# Minibinder replacements against a Sphingobacterium hungaricum N-acetyltransferase

The target is an N-acetyltransferase from Sphingobacterium hungaricum.

Target sequence: MIMYMNIVIASDLHLALTDKSQLEELFMTIQENRDHLIQYLSWVEGMTSLEPLAAYIDQCDYNYWAGTDISFVIVYQEKIVGRIGLHYINRHNRNGAIGYWLKKSVEGKGIISACCKKLIDYAFEKVGLERLELKAAVQNQRSRSVAERMGFQQEGIMRNAEIVNGTFNDLVLYAMLKEDWEQARRDEIHAI

Starting binder sequence: MTIPELEEKLASLAQQIYQKEEDKEAAGAEGDHELESELDTQIRKLIAEGKEVMRQIDEKLAAQ

The predicted pose of the binder on its target:
């Protein structure tokens, strides 16, 4: 069964495919959480009006149909609380990357872990990837903990790999192979 | 429309979008920015149509 516009995770949690109807709510969520988001997200500084966000949403539409990105808003208890997606999809090499952010007030509730688990299944089953990456600044312990709990393996440190607010960050490169994902599912089934 | 018919329509829209993206790129490379802009408008319209088809598929799946 293929779901296109919505991926249900729980009765109060789903992913909704990026859409222009989300513009105003998403903008307000970003502005209300600006101090929280700007620490690790380079695009937040320039997000000062609806126009850049509308352009970003248009680009998400183009990238979906081009097959390079598939992105969602996270809807928790009927409110947009963040975003998650598959980025830099290379259909020939069958790899891509997970990126996400969550507003501060709903952190620590297992929301990102639940969303990641579903999106990982989607990436390997529906999109047909063989390798999924996750990059986190070395000091971003929350994001690194998510990667490690989800079963991503650390492959190295990418020095000066990202500039955020004029400061270069080292990124930890995490990866999960389809083979690792298949083994984890097999272990879960046999552990009934 | 049935789900298989809607999925076939979605594939057709994807092919049309792909073709117009190539035409738009060619127009831009030749400096024909008026055609480039018109193709961009057409692509946006097809994307909107494709998303509506996706909604219809999801609605039918949820009703099963």
């Amino acid at each position: 069964m293929i779901m296109y516009m919505n991926i249900v995770i729980a009765s109060d949690l789903h992913l909704a495919l990026t859409d222009k109807s989300q513009l105003e709510e998403l903008f307000m969520t970003i502005q209300e959480n600006r101090d929280h988001l700007i620490q690790y997200l380079s695009w937040v500084e320039g997000m000062t009006s609806l126009e850049p966000l509308a352009a970003y949403i248009d680009q998400c539409d183009y990238n979906y149909w081009a097959g390079t990105d598939i992105s969602f808003v996270i809807v928790y208890q009927e409110k947009i609380v963040g975003r998650i997606g598959l980025h830099y999809i290379n259909r020939h090499n069958r790899n891509g990357a997970i990126g996400y952010w969550l507003k501060k007030s709903v952190e620590g509730k297992g929301i990102i872990s639940a969303c990641c688990k579903k999106l990982i299944d989607y990436a390997f089953e529906k999109v047909g990837l063989e390798r999924l990456e996750l990059k986190a600044a070395v000091q971003n312990q929350r994001s690194r903990s998510v990667a490690e709990r989800m079963g991503f393996q650390q492959e190295g440190i990418m020095r000066n790999a990202e500039i955020v607010n004029g400061t270069f960050n080292d990124l930890v490169l995490y990866a999960m192979l389809k083979e690792d994902w298949e083994q984890a599912r097999r272990d879960e089934i046999h552990a009934i | 429309m049935t789900i298989p018919e809607l999925e076939e329509k979605l594939a057709s829209l994807a092919q049309q979008i792909y073709q117009k993206e190539e035409d738009k790129e060619a127009a831009g490379a030749e400096g024909d920015h008026e055609l480039e802009s018109e193709l961009d408008t057409q692509i946006r319209k097809l994307i909107a149509e494709g998303k509506e088809v996706m909604r219809q598929i999801d609605e039918k799946l949820a009703a099963q």

All structures and binding outcomes here are computed predictions, and none comes from an experiment.

## Lys51 to Arg and Leu61 to Arg

Predicted affinity falls sharply relative to the starting design, which remains the template, the best design so far. Both positions lie on the binder's second helix. Lys51 forms salt bridges with the target's Asp19 and Asp61 and hydrogen-bonds to its Thr18 backbone, while Leu61 rests against target Met1 and Met3. The mutant cannot be placed reliably, so the cause is uncertain, but a charged arginine may be a poor partner for the methionines.

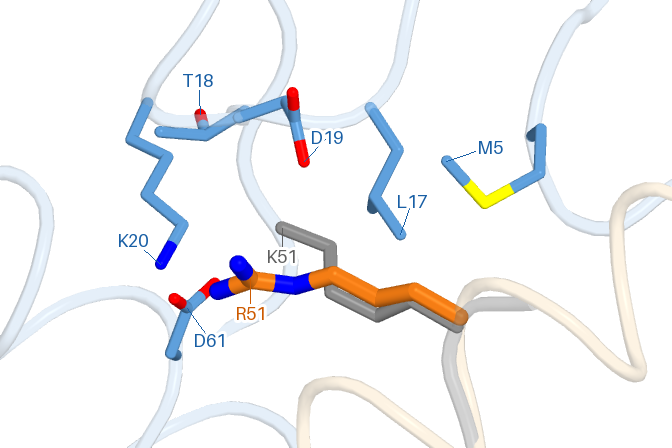
Lys51 to Arg, laid onto the template's pose near target Thr18, Asp19 and Asp61, with the old side chain gray, the new one orange and target residues blue. These views use one predicted model apiece and draw its polar contacts as dashes; the description keeps to bonds found in a majority of the models.

## Leu10 to Tyr and Arg44 to Tyr

These replacements are predicted to weaken binding greatly, and the template stays. Leu10, on the binder's first helix, lies against target Tyr4. Arg44, on the second, pairs with target Asp58 and leans on target Tyr62. Tyrosine cannot keep that salt bridge and adds bulk at position 10, but without a dependable model of the complex neither explanation can be checked.

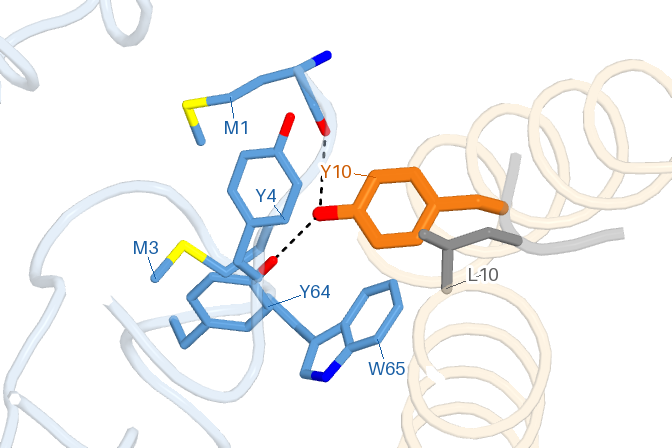
Leu10 to Tyr, shown with target Tyr4, Tyr64 and Trp65.

## Glu21 to Val and Leu61 to Ile

Predicted affinity decreases, so neither replacement is kept. Binder position 21, on the first helix, trades the target's Tyr62 for its Ala66, and Ile61 loses leucine's hold on the target methionines. The binder shifts, bringing its Tyr18 to target Arg91, while Leu10 leaves target Tyr4 and Lys51 leaves target Thr18 and Asp19. The new side chains, both branched close to the backbone, may lack the reach of the originals.

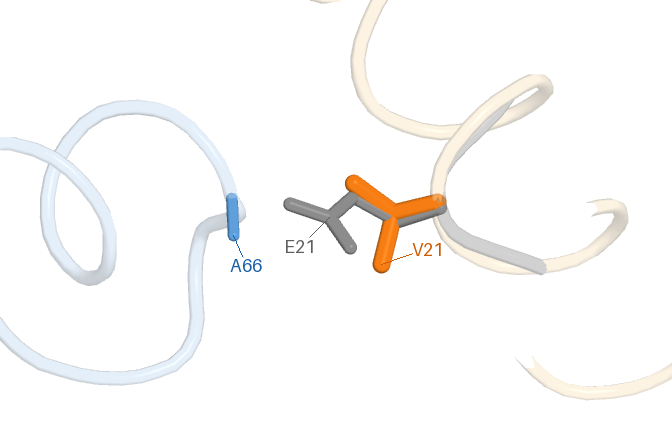
Glu21 to Val beside target Ala66, with the old binder laid onto the new pose.

## Glu7 to Asn and Arg55 to Lys

The pair is predicted to be strongly deleterious and is dropped. In the template, Glu7 on the first helix only grazes target Tyr4, while Arg55 on the second lies along target Met5 and pairs with target Asp19. The mutant has no trustworthy binding arrangement. Since lysine keeps the positive charge, the old contacts do little to explain so large a loss.

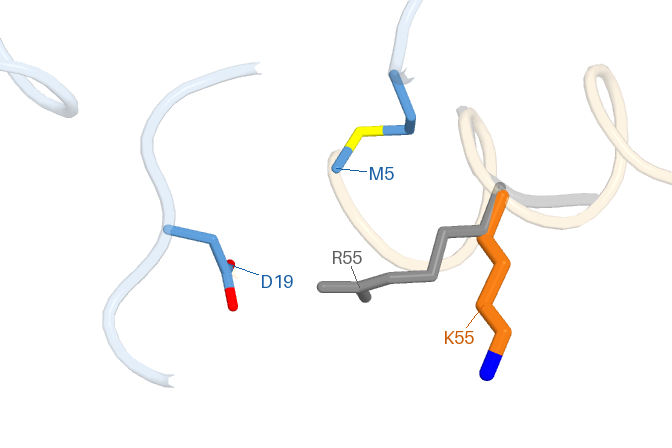
Arg55 to Lys, laid onto the template's pose near target Met5 and Asp19.

## Leu10 to Lys and Arg55 to Ile

This mutant is predicted to be neutral, and the template is unchanged. The binder repositions, with Lys10 meeting target Trp65 instead of Tyr4, and Ile55 meeting target Leu17 and Tyr64 instead of Met5 and Asp19. Binder Leu13 and Lys51 gain aromatic neighbors, but Glu21 and Met54 lose some of theirs. Gains and losses may cancel, and the Arg55 salt bridge appears dispensable in this setting.

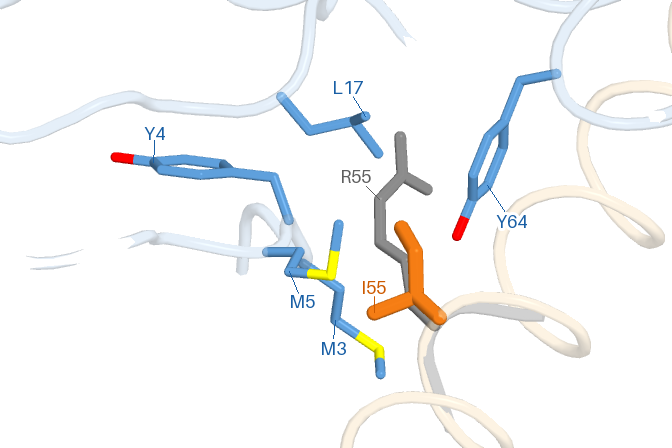
Arg55 to Ile near target Met5, Leu17 and Tyr64, with the old binder laid onto the new pose.

## Glu7 to Ile, Ala14 to Glu and Ile47 to Val

Predicted affinity falls steeply, and all three are discarded. Besides the marginal Glu7, they alter Ala14 on the first helix and Ile47 on the second, which both touch target Trp65. Ile47 also meets target Asp61 and Tyr62. No reliable complex emerges, though a carboxylate against the tryptophan and a smaller side chain next to it could each be costly.

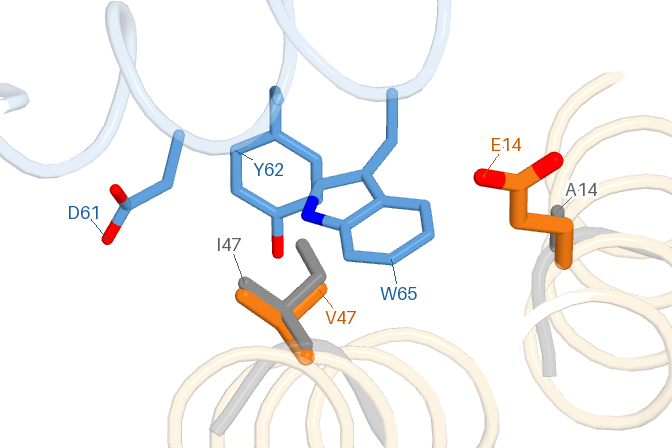
Ala14 to Glu and Ile47 to Val, laid onto the template's pose near target Asp61, Tyr62 and Trp65.

## Glu7 to Val and Lys51 to Phe

A large decrease in predicted affinity leaves the template in place. Phenylalanine can make neither the salt bridges nor the hydrogen bond of Lys51, and it would put a nonpolar ring near target Asp19 and Asp61. That is a plausible cause, but the mutant's placement is uncertain and the loss of binder Glu7 may also count.

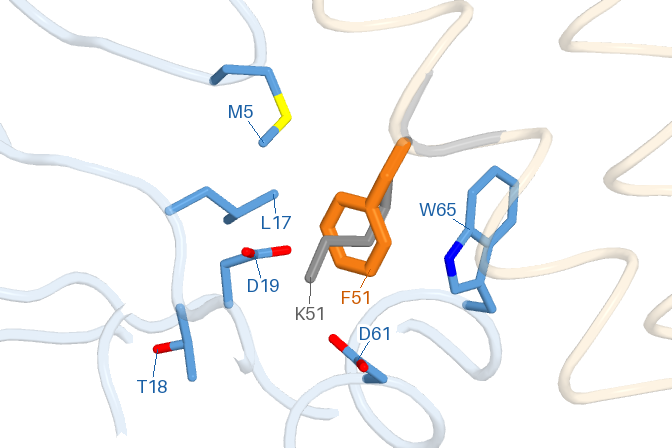
Lys51 to Phe, laid onto the template's pose near target Thr18, Asp19 and Asp61.

## Ala14 to Met and Ile43 to Val

Predicted affinity rises, and this mutant becomes the template. Met14 keeps alanine's contact with target Trp65, and Val43, on the second helix, keeps isoleucine's contact with target Tyr62. The binder shifts so that its Tyr18 meets target Ala66, Gly67 and Arg91, while Leu10 leaves target Tyr4 and Lys51 gives up its bonds to target Thr18 and Asp19. A long, flexible methionine may cover the tryptophan better than a methyl group does, although the replacements cannot be credited separately.

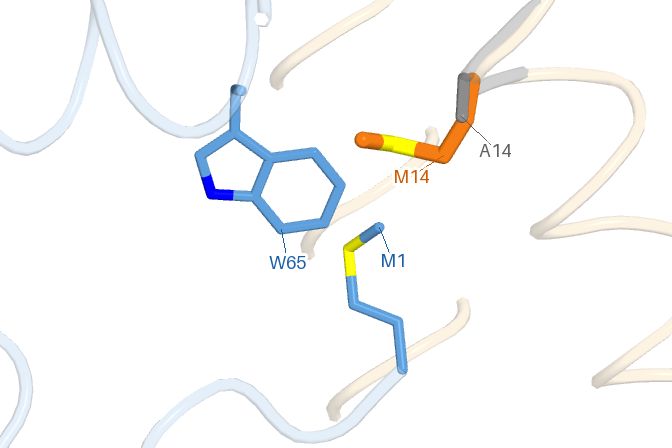
Ala14 to Met near target Met1 and Trp65, with the old binder laid onto the new pose.

## Gln15 to Glu and Glu21 to His

Together these are predicted to strengthen binding, and both enter the template. Gln15, on the first helix, has no lasting partner, whereas Glu15 forms a salt bridge with Arg91 in a target loop. His21 preserves what Glu21 does in the shifted pose, hydrogen-bonding to target Tyr62 and touching both it and Ala66. Binder Tyr18 loses target Ala66 and Gly67. The gain could come from the new charge pair, from a ring that suits Tyr62, or from both.

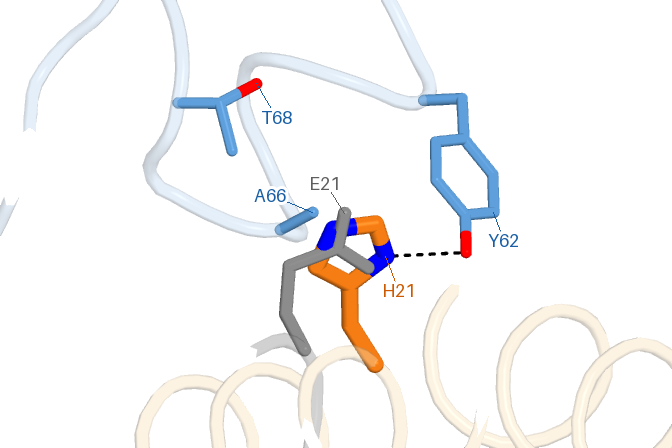
Glu21 to His beside target Tyr62, Ala66 and Thr68.

## Glu15 to Val and Ile17 to Phe

The mutant is predicted to weaken binding greatly and is set aside. Val15 loses the salt bridge to target Arg91. Phe17, on the first helix, extends isoleucine's contact with target Trp65 to Tyr62 and Ala66. Binder Lys51 regains target Asp19, but it and Met54 come away from Trp65, and His21 leaves Ala66. The larger ring may make its contacts at its neighbors' expense.

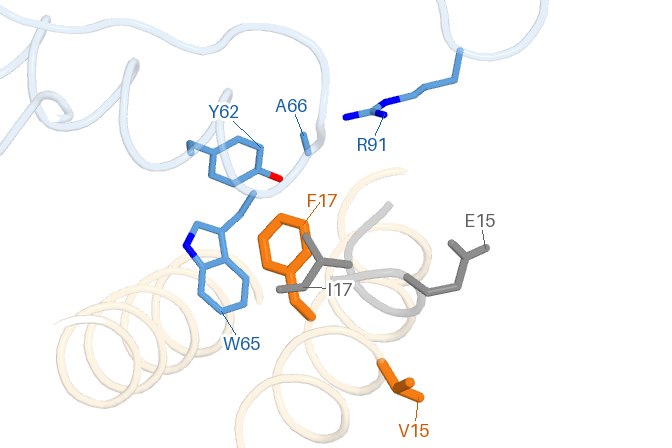
Ile17 to Phe and Glu15 to Val, with target Tyr62, Trp65, Ala66 and Arg91.

## Ile17 to Val, Tyr18 to Val and Lys51 to Tyr

Predicted affinity decreases sharply, so the template holds. Val17 still touches target Trp65, but Val18 only brushes the target Arg91 that tyrosine rests against. Tyr51 hydrogen-bonds to target Asp61 and Trp65, in place of lysine's salt bridge to Asp61. The new bonds apparently fail to offset the lost charge pair, the smaller first-helix side chains, or both.

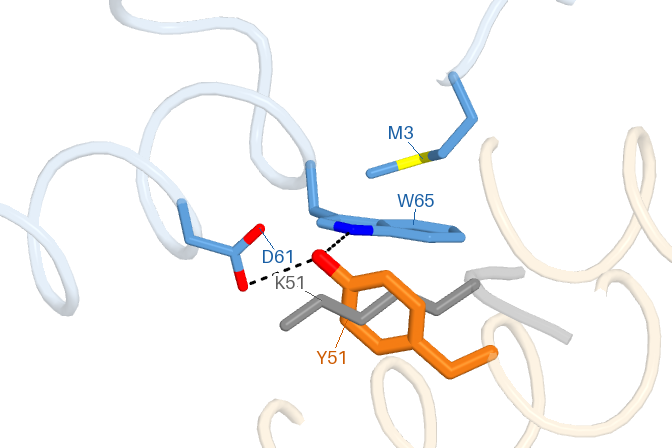
Lys51 to Tyr near target Met3, Asp61 and Trp65.

## Leu10 to His and Glu15 to Arg

Predicted affinity is essentially unchanged, and neither replacement is adopted. His10 keeps leucine's contact with target Trp65, exchanges Ile2 for Tyr4, and hydrogen-bonds to Tyr64. Arg15 cannot pair with the like-charged target Arg91. Binder Glu7, Lys51 and Met54 pick up contacts too, so the lost salt bridge may be compensated elsewhere.

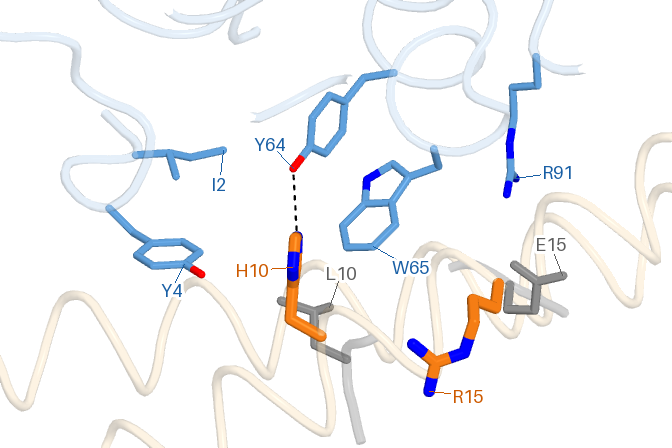
Leu10 to His and Glu15 to Arg, with target Ile2, Tyr4, Tyr64, Trp65 and Arg91.

## Ala11 to Leu, Met14 to Phe and Tyr18 to Leu

This first-helix combination is predicted to be deleterious and is not kept. Position 11 makes no sustained contact before or after. Phe14 stays on target Trp65 but swaps Ile2 for Tyr64. Leu18 still meets target Arg91, yet binder Glu15 loses its salt bridge to that arginine. Tyr18 may help hold the pair together, or the rigid Phe14 may fit less well than methionine.

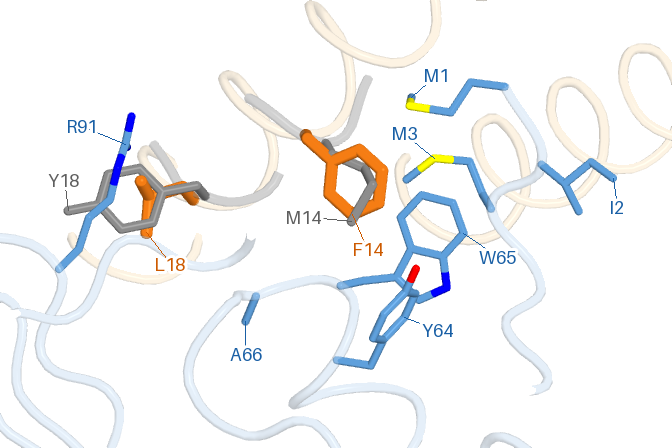
Met14 to Phe and Tyr18 to Leu, with target Ile2, Tyr64, Trp65 and Arg91.

## Arg44 to Gln and Ile47 to Val

Although the changes are modest, predicted affinity falls a long way, and the template stays. Gln44 touches target Tyr62 as arginine does, but removes a positive charge from an acidic neighborhood. Val47 retains target Trp65 and loses Tyr62. Both mutants carrying Val47 fare poorly, suggesting that isoleucine's extra carbon helps span these rings, though neither isolates it.

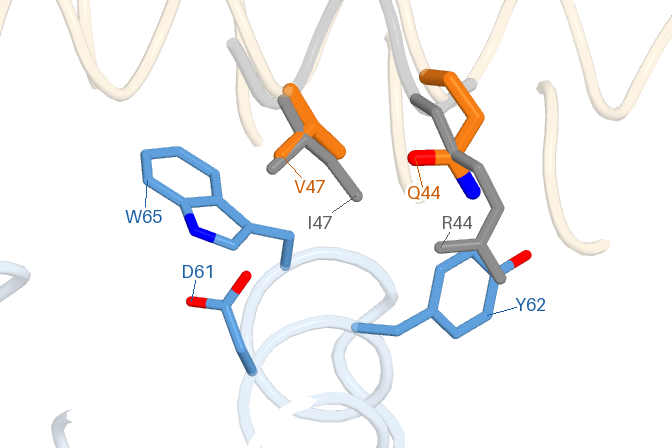
Ile47 to Val and Arg44 to Gln near target Asp61, Tyr62 and Trp65.

## Leu10 to Ile, Asp40 to Tyr and Asp58 to Arg

These replacements are predicted to be beneficial, and the mutant becomes the template. Ile10 keeps leucine's partners, target Ile2 and Trp65. On the second helix, Tyr40 settles against target Tyr62, which aspartate hardly reaches. Binder Asp58 has lost its original contacts by this stage, whereas Arg58 lies along target Tyr4 and hydrogen-bonds to its backbone.

Binder Glu7 also gains target Ile2 and Tyr4, and Ile17 gains Ala66, while Lys24 loses a hydrogen bond to Tyr62. Exchanging short acidic side chains for ones that reach the target's tyrosines plausibly helps, but individual contributions are unresolved.

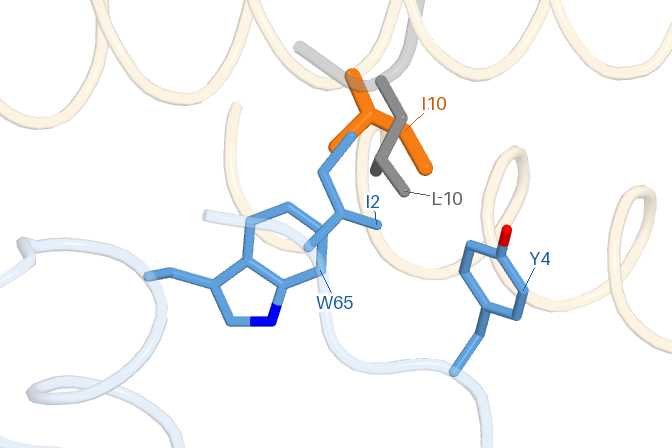
Leu10 to Ile among target Ile2, Tyr4 and Trp65.

## Ala11 to Tyr, Glu15 to Trp and Arg44 to Lys

Predicted affinity decreases, and the template is retained. Tyr11 makes fuller contact with target Ile2 than alanine does, but Trp15 finds no partner in place of target Arg91. Lys44 keeps neither arginine's salt bridge to target Asp58 nor its contact with Tyr62, and binder Met14 leaves target Met1. Charge alone seems insufficient at position 44, where arginine's reach and flat tip may matter.

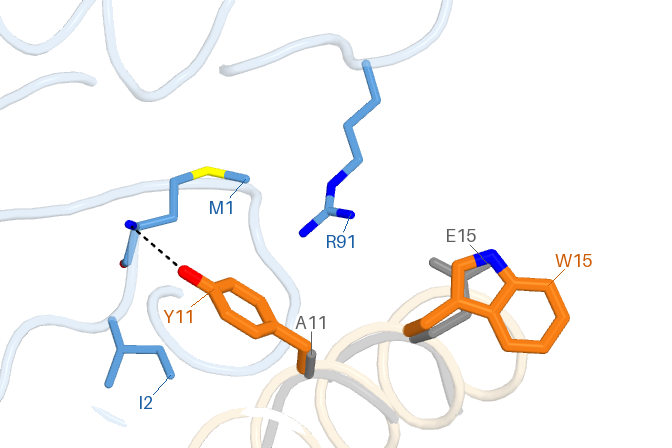
Ala11 to Tyr and Glu15 to Trp, with target Met1, Ile2 and Arg91.

## Glu7 to Gly and His21 to Met

This pair is predicted to weaken binding severely and is rejected. Glu7 now lies against target Ile2 and hydrogen-bonds to Tyr4, both of which glycine scarcely reaches. Met21 keeps histidine's neighbors but loses the hydrogen bond to target Tyr62. Binder Ile10, Met14 and Ile17 also shed contacts, despite a new salt bridge from Arg58 to target Asp19. The first helix probably loses anchors at both ends of its binding face, and glycine may destabilize it.

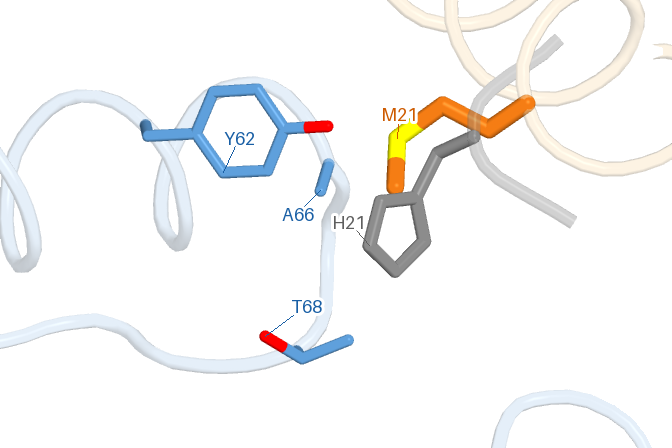
His21 to Met beside target Tyr62, Ala66 and Thr68.

## Met14 to Leu and Val43 to Asp

Predicted affinity falls markedly, leaving the template as it is. Leu14 keeps target Tyr64 and Trp65 but exchanges Met1 for Met3, and Asp43 abandons target Tyr62. The binder shifts, its Tyr18 and Met54 gaining contacts while Glu7 and Ile10 leave target Ile2 and Glu7 loses its hydrogen bond to Tyr4. Aspartate is probably ill suited to valine's nonpolar site, though leucine's branched shape may contribute.

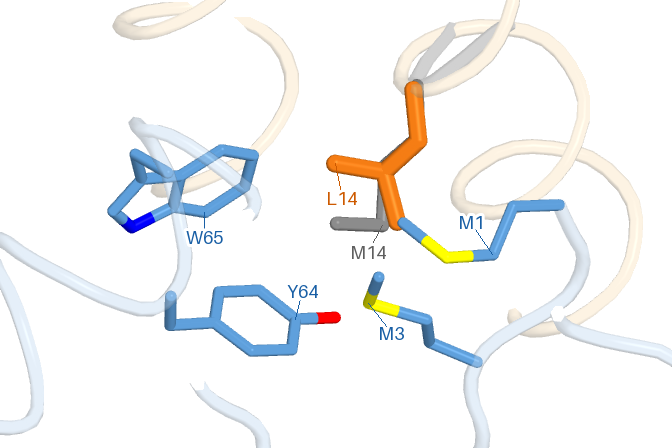
Met14 to Leu near target Met1, Met3, Tyr64 and Trp65, with the old binder laid onto the new pose.

## The final design and what the target favors

The best design carries Leu10 to Ile, Ala14 to Met, Gln15 to Glu, Glu21 to His, Asp40 to Tyr, Ile43 to Val and Asp58 to Arg. Its predicted affinity is far above that of the starting binder, and its interface is modelled with confidence.

Final binder sequence: MTIPELEEKIASLMEQIYQKHEDKEAAGAEGDHELESELYTQVRKLIAEGKEVMRQIREKLAAQ

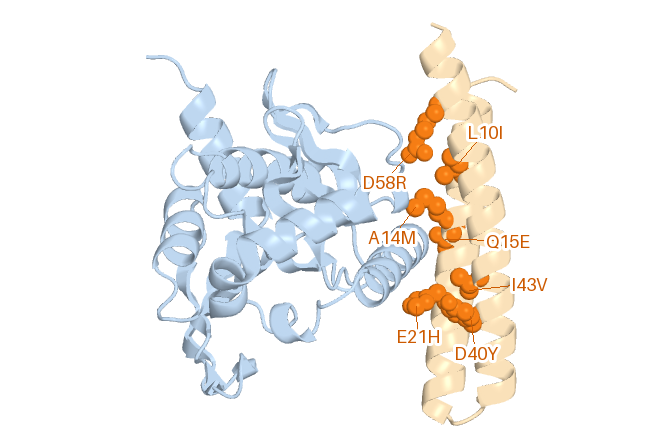
The final complex, with the target pale blue, the binder pale orange and side chains that differ from the start as orange spheres.

Since replacements always come in groups, the preferences at single positions are inferences. The predictions favor a nonpolar core around target Trp65, built from binder Ile10, Met14, Ile17, Ile47 and Met54. Position 10 is fairly tolerant, while positions 14, 17 and 47 look sensitive to shape. Around target Tyr62, they favor a hydrogen-bonding His21, an aromatic Tyr40 and a nonpolar Val43. The target's N-terminal loop, especially Tyr4, is met by binder Glu7 and Arg58, which supply hydrogen bonds, and by the hydrophobic Met54, Ile57 and Leu61.

At the edges, the predictions favor complementary charges: binder Arg44 for target Asp58, Lys51 for target Asp61, and the more dispensable Glu15, alongside Tyr18, for target Arg91. They argue against acids at binder positions 14 and 43, shrinking Ile47, removing Glu7, and replacing Arg44 or Lys51, even with another positive residue.